The starting design was an 80-residue, three-helix minibinder against a MerR family transcriptional regulator from Streptomyces. All structures and binding effects described here were computed, and none were measured.

Target sequence: MSWEKDFSELAEEYFPGSSQKIPRRQPSELALVRSAPKEPESWDANPRKYEINGQLYEFFTIGHLAAALGKATVTIRLWEQQGFIPNPDRSPSAHADKRHRIYSRAQIEGIVRIAGEEGILYAARPRIRNTRFADRVLDLFIELAKSDPQNGAVPLEEAA

Starting design: SAEQELANTYFDVAAEEGLTRAEKLEAYNVFMRFAPQLLALFQIAPGDPGRFIRFLRKLMRLIRRRVRAAERAARRARGQ

In silico complex, binder last:
Amino acid sequence: MSWEKDFSELAEEYFPGSSQKIPRRQPSELALVRSAPKEPESWDANPRKYEINGQLYEFFTIGHLAAALGKATVTIRLWEQQGFIPNPDRSPSAHADKRHRIYSRAQIEGIVRIAGEEGILYAARPRIRNTRFADRVLDLFIELAKSDPQNGAVPLEEAA
Amino acid sequence: SAEQELANTYFDVAAEEGLTRAEKLEAYNVFMRFAPQLLALFQIAPGDPGRFIRFLRKLMRLIRRRVRAAERAARRARGQ
């Protein structure tokens, strides 16, 4: 059963007519700003740049997160699958306007900090389930959502 | 801001429902996926916040049901 169907049915129960009249004024598609590739240097090289409501923001992909942690991308995908890192859109039907697995700078830096404090950042074979890593990462992501509509993404110069 | 008030309300309700970590993770994923719709519903009846709270409680219970169903399916696939 899809989340879209379940959500819409519940919303209609409590707010009749809402599923057909709720305006979709949130950006459902980020406008990718093309940039020339640069020499790879640090984990945060070549960020994705998206414009949201006239403001340009830097965002990062799962590849940037993997580099920041010093892990292969497949390892980070496994961590997401195991629930250690939030994955708001791992739906198999990836069609549509799912903006997904992009991370803010605050999210990635927080994950790296927590990984270091929990002793998994430099461990060859970390026992992540025996740490507070997953709990602390989820708490971080929730706190960022509560404090900032862009989840701690860093604004750049305003897009003209 | 309304976005911050919405997020605080949403996660306060999630905490009150006593979700497990897996359920809270799904609640976060649902929040991010449906944030525009949640914001619109949050703003429809500012004079009736109780209706929005009742909707959120029902949503948390739906999240719980879906997570528990997924956990059962995962145990069957691995535990035989």

The binder lay across two parts of the target. Helix 1 and the beginning of helix 2 met the target helix bearing L138, I142 and K146, with helix 2 also reaching the loop around P86. The rest of helix 2 joined helix 3 against the target's N-terminal stretch, lined by W3, F7, L10, Y14 and F15. Each new design was made from the best design so far, and its substitutions were kept only if predicted binding improved.

## Design 1: L59M

L59M, in helix 3, seemed inconsequential for predicted binding when placed in the starting design. Leucine had touched the target's W3, F7 and L10, while methionine reached only F7 and L10. A similarly sized hydrophobic side chain was apparently an adequate substitute.

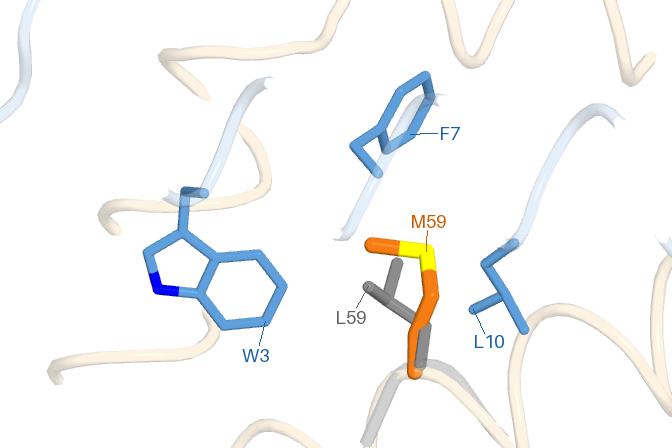
L59M, with the old side chain in gray, the new one in orange and target residues W3, F7 and L10 in blue. In every panel, a dashed line is a polar contact in that particular model; some don't hold up in repeat predictions, and the text doesn't count them.

## Design 2: F55A

In the F55A variant, predicted recognition of the target was about equal to that of the starting design. This helix 3 phenylalanine had spanned the target's F7, L10, A11, Y14 and F15, of which alanine kept only Y14. Binder L41 now touched target A11, and binder K58 formed a salt bridge with target E13, which may have offset the missing ring.

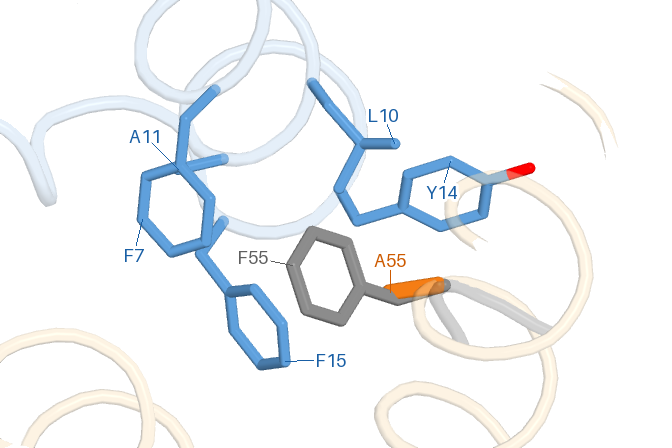
F55A beside target residues F7, L10, A11, Y14 and F15.

## Design 3: Y28L, I44F and L59F

Y28L and I44F in helix 2, with L59F in helix 3, yielded a binder predicted to grip less firmly than the starting design. Positions 28 and 59 kept their partners, and the new F44 settled against the target's F15 and S18. However, binder K24 lost its salt bridge to target D139 and its contacts with L138 and I142. That may have outweighed the gains, though no one substitution could be blamed.

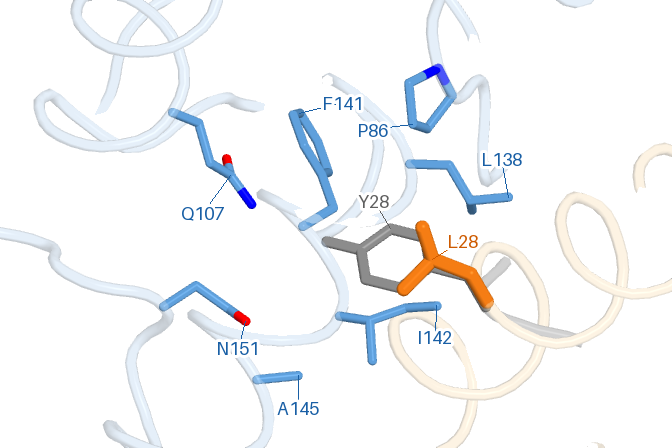
Y28L among target residues including P86, L138, F141 and I142.

## Design 4: I63Y

With I63Y included, the binder was predicted to underperform the starting design by a wide margin. This helix 3 isoleucine had rested against the target's W3. Tyrosine may have been too bulky there, but the variant could not be placed reliably on the target, so the cause remained uncertain.

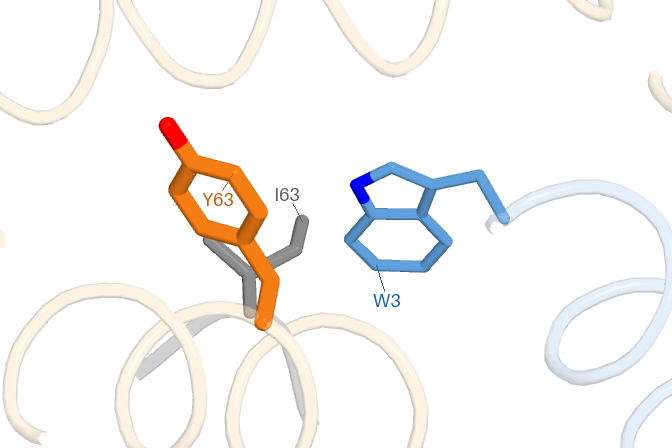
I63Y near target W3, with the variant laid onto the earlier design's pose.

## Design 5: N29Q

The predicted effect of N29Q on binding, judged against the starting design, was neutral. From helix 2, either amide hydrogen-bonded to the backbone of target N87 and touched P88. The longer glutamine also leaned against N87, to no evident benefit.

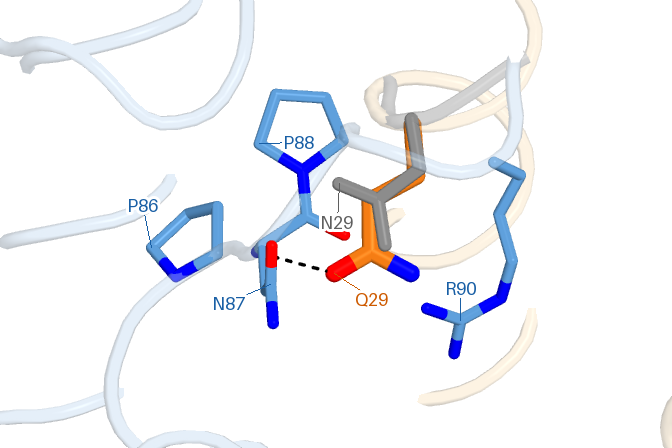
N29Q beside target residues P86, N87, P88 and R90.

## Design 6: E26Q, R54V and R66K

The variant with E26Q in helix 2 and R54V and R66K in helix 3 was expected to bind about as well as the starting design. Glutamine touched the target's W3 without glutamate's hydrogen bond, and valine still met target Y14. Lysine lost arginine's hydrogen bond to the backbone of target M1 but kept the salt bridge to D6. The lost hydrogen bonds appeared dispensable in this combination.

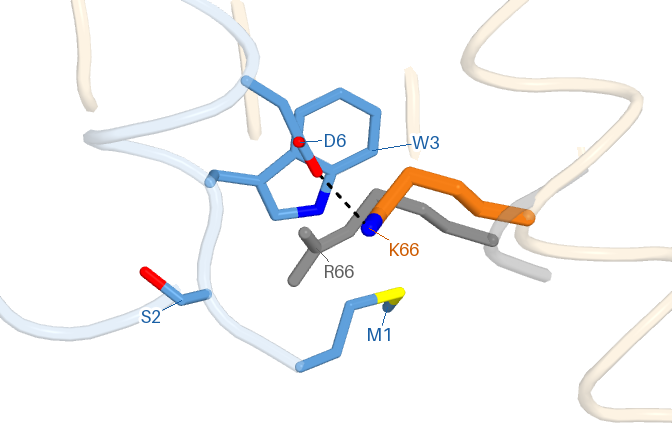
R66K with target residues M1, S2, W3 and D6.

## Design 7: L62K

Placed in the starting design, L62K seemed to make little difference to predicted binding. Like leucine, lysine at this helix 3 position lay against the target's W3 and D6, perhaps using the hydrocarbon part of its side chain. No salt bridge to D6 appeared.

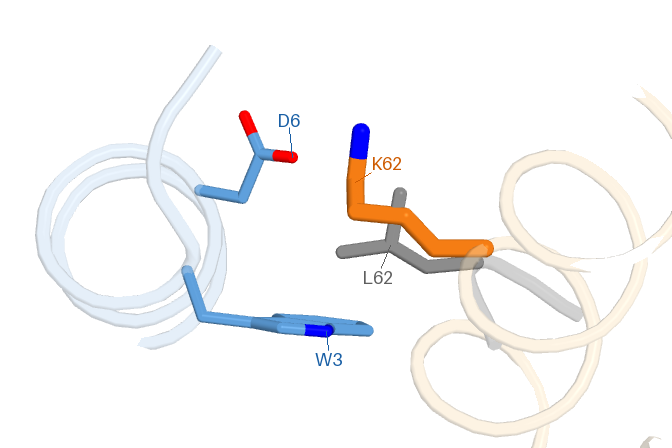
L62K next to target residues W3 and D6.

## Design 8: L62S

In the L62S variant, modelled recognition of the target roughly matched that of the starting design. The small serine only grazed the target's W3 and no longer reached D6. Together with the lysine result, this suggested that binder position 62 contributed little.

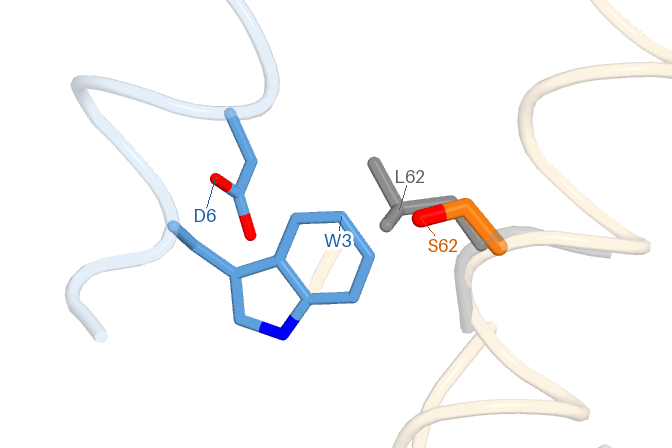
L62S next to target residues W3 and D6.

## Design 9: L25F, N29L and V30A

L25F, N29L and V30A, all in helix 2, gave a binder with a weaker predicted grip than the starting design. Phenylalanine added a contact with the target's I85, but leucine's side chain could not hydrogen-bond to the N87 backbone, and alanine scarcely reached W3. Binder E26 also lost its hydrogen bond to target W3. Any of these changes could have contributed.

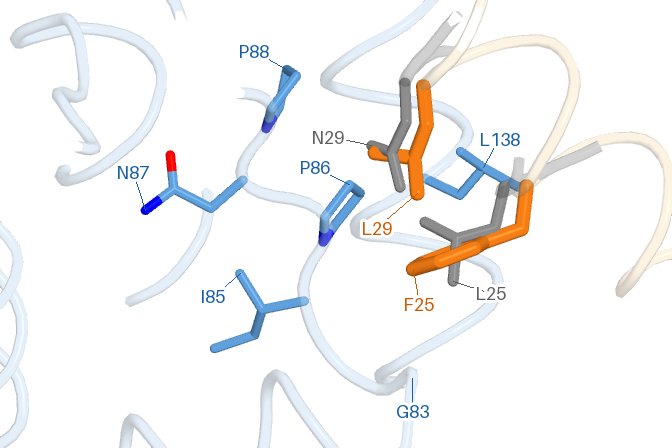
L25F and N29L with target residues G83, I85, P86, N87, P88 and L138.

## Design 10: N29H, A35K and K58R

With N29H, A35K and K58R included, the binder was predicted to outbind the starting design. In helix 2, histidine preserved the hydrogen bond to the backbone of target N87. Lysine bonded to the backbone of target P149, where alanine had made no lasting contact. In helix 3, arginine stayed against the target's L10 and Y14 while adding a salt bridge to E13 and a hydrogen bond to Y14, as its broad, charged tip is well suited to do.

The added polar contacts plausibly helped, although their shares could not be separated. All three substitutions were carried forward, making design 10 the best design so far.

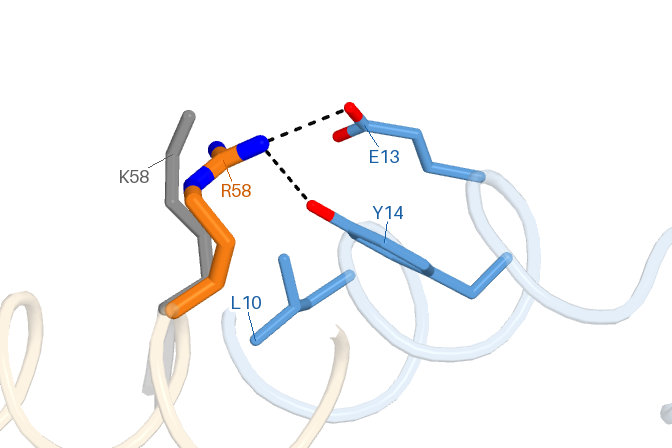
K58R with target residues L10, E13 and Y14.

## Design 11: F11Q

The effect of F11Q on predicted binding, judged against design 10, was a large reduction. Glutamine at this helix 1 position still touched the target's I142 and K146, though binder K24 lost contact with I142. A polar amide was probably a poor replacement for a ring covering isoleucine and the hydrocarbon stem of lysine.

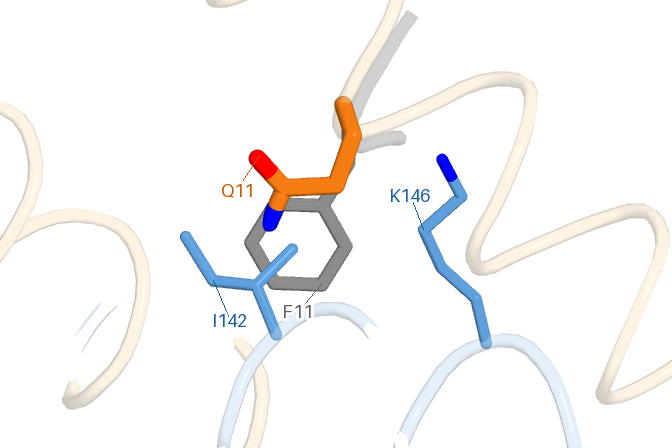
F11Q beside target residues I142 and K146.

## Design 12: L25K

The L25K variant was expected to bind far less avidly than design 10. This helix 2 leucine had nestled among the target's G83, P86 and L138, whereas lysine kept only L138. Binder R21 also lost touch with target A134. A charge likely fitted poorly in such a nonpolar spot.

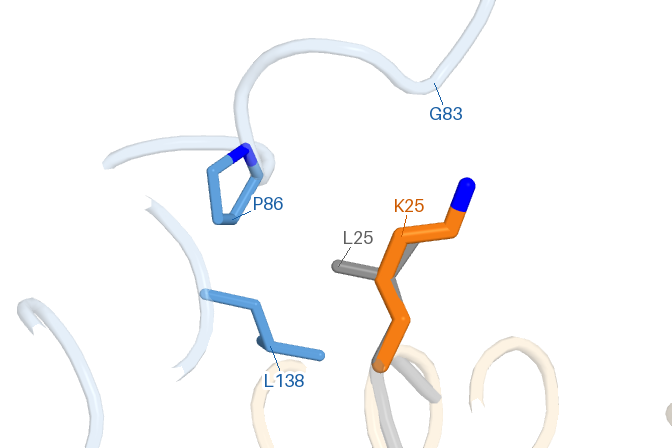
L25K with target residues G83, P86 and L138.

## Design 13: L38R, R54K and R58L

L38R in helix 2, with R54K and R58L in helix 3, seemed to leave the predicted binding of design 10 about unchanged. Position 38 let go of the target's F7, and position 54 only brushed Y14. Leucine at 58 stayed against target L10 and Y14 without arginine's polar bonds. New contacts may have compensated: binder K35 traded its bond to target P149 for a salt bridge with D89, and binder I44 and A45 met target S18 and F15, respectively.

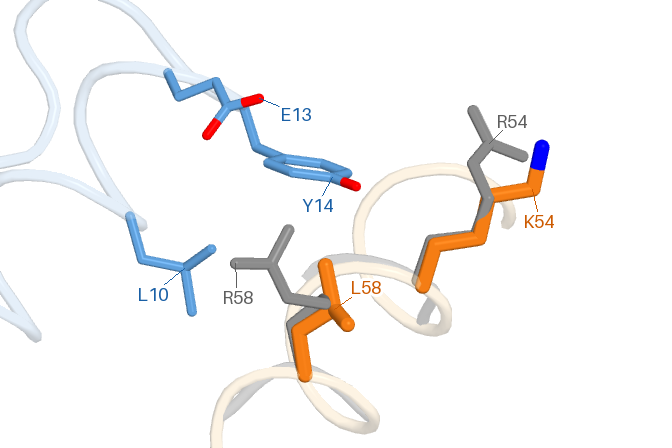
R58L and R54K with target residues L10, E13 and Y14.

## Design 14: F11W, D12Q and F55Y

In the variant with F11W and D12Q in helix 1 and F55Y in helix 3, predicted recognition was poorer than in design 10. Both larger rings kept their predecessors' partners, and position 12 had hardly engaged the target to begin with. Binder N8 lost contact with target K146, but the contacts offered no clear explanation.

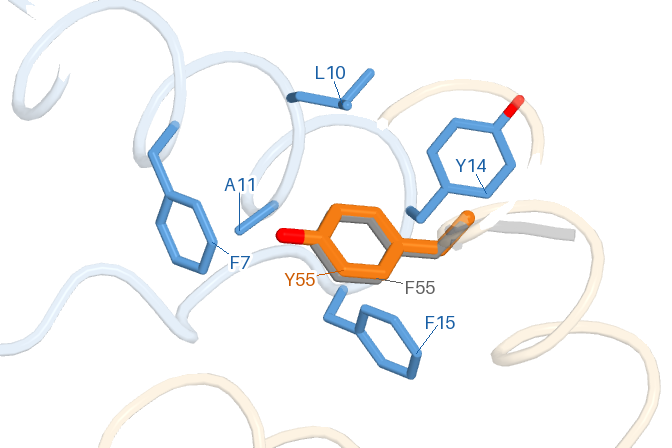
F55Y beside target residues F7, L10, A11, Y14 and F15.

## Design 15: F34Y

F34Y yielded a binder predicted to grip about as firmly as design 10. The helix 2 ring stayed against the target's W3, E4 and F7, and tyrosine added hydrogen bonds to the side chain and backbone of E4. Such bonds replace ones made with water, which may be why they brought no clear gain.

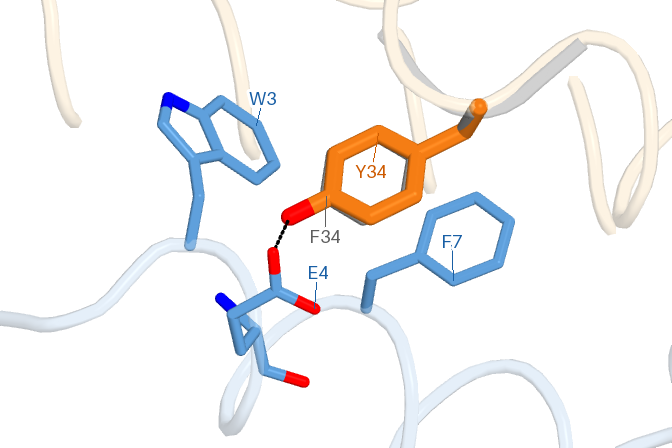
F34Y with target residues W3, E4 and F7.

## Design 16: A7Y, H29N and R58T

Once A7Y, H29N and R58T were included, the binder was predicted to fall far short of design 10. Tyrosine in helix 1 reached beyond target K146 to A145 and P149, but binder Q4 and N8 no longer rested on target S147 and K146. Asparagine kept the bond to the backbone of target N87, while threonine kept the bond to target Y14 and lost the E13 salt bridge. Design 13 had tolerated losing that bridge, so crowding by tyrosine was a plausible cause, though it was never tested alone.

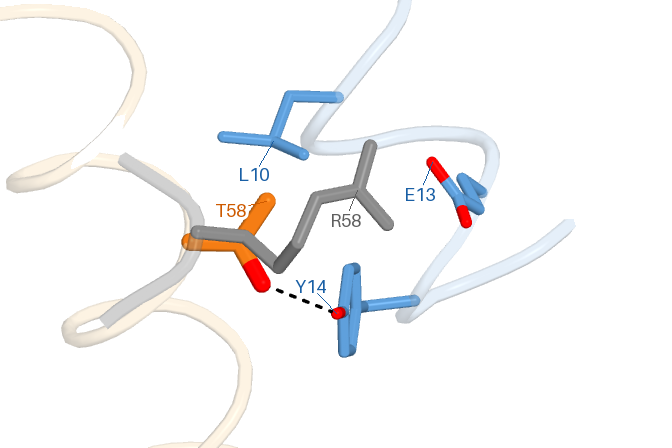
R58T with target residues L10, E13 and Y14.

## Design 17: R33Q

The predicted effect of R33Q on binding, judged against design 10, was an improvement. In helix 2, arginine's salt bridge to the target's E4 became a hydrogen bond from glutamine, and binder R66 gained a hydrogen bond to the backbone of target S2. The shorter, neutral side chain may have let the target's N-terminus settle more comfortably. R33Q was kept.

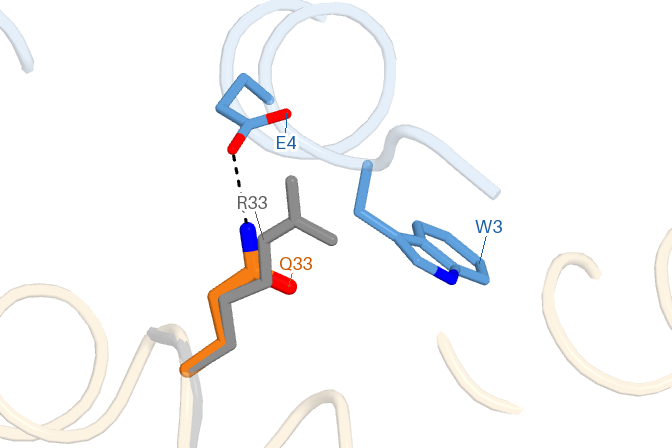
R33Q beside target residues W3 and E4.

## What this target wants from a binder

Design 17 was the best overall, carrying N29H, R33Q, A35K and K58R. It was predicted to bind far better than the starting design, and its interface was modelled with confidence.

Final design: SAEQELANTYFDVAAEEGLTRAEKLEAYHVFMQFKPQLLALFQIAPGDPGRFIRFLRRLMRLIRRRVRAAERAARRARGQ

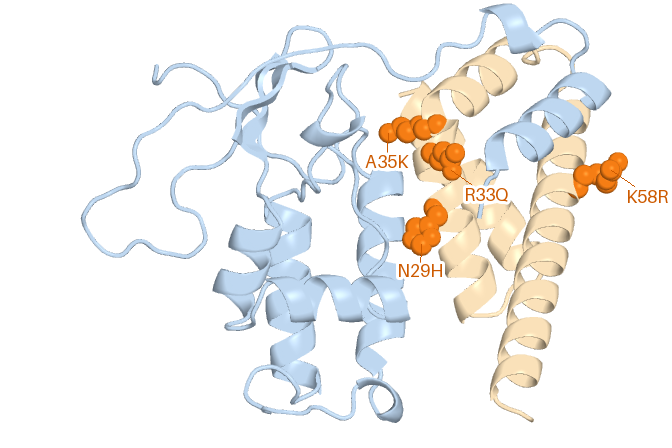
The final complex, with the target in pale blue, the binder in pale orange and side chains that differ from the start as orange spheres.

The predictions favored a hydrophobic foundation: binder F11 against target I142 and K146, binder L25 among target G83, P86 and L138, and binder I63 beside target W3. Around it, they favored glutamine at binder position 33, facing target E4. They also favored, as a group, binder H29 and K35 bonding to the target's backbone and binder R58 reaching target E13 and Y14. Binder positions 34, 55, 59 and 62 tolerated the single substitutions tried there.

The changes most clearly disfavored were a polar side chain at binder position 11, a charge at 25 and a bulky ring at 63, each judged from one substitution. A large residue at 7 was also suspect. Extra contacts did not reliably help, and the best predicted binding came from leaving the hydrophobic anchors intact while adjusting the polar contacts around them.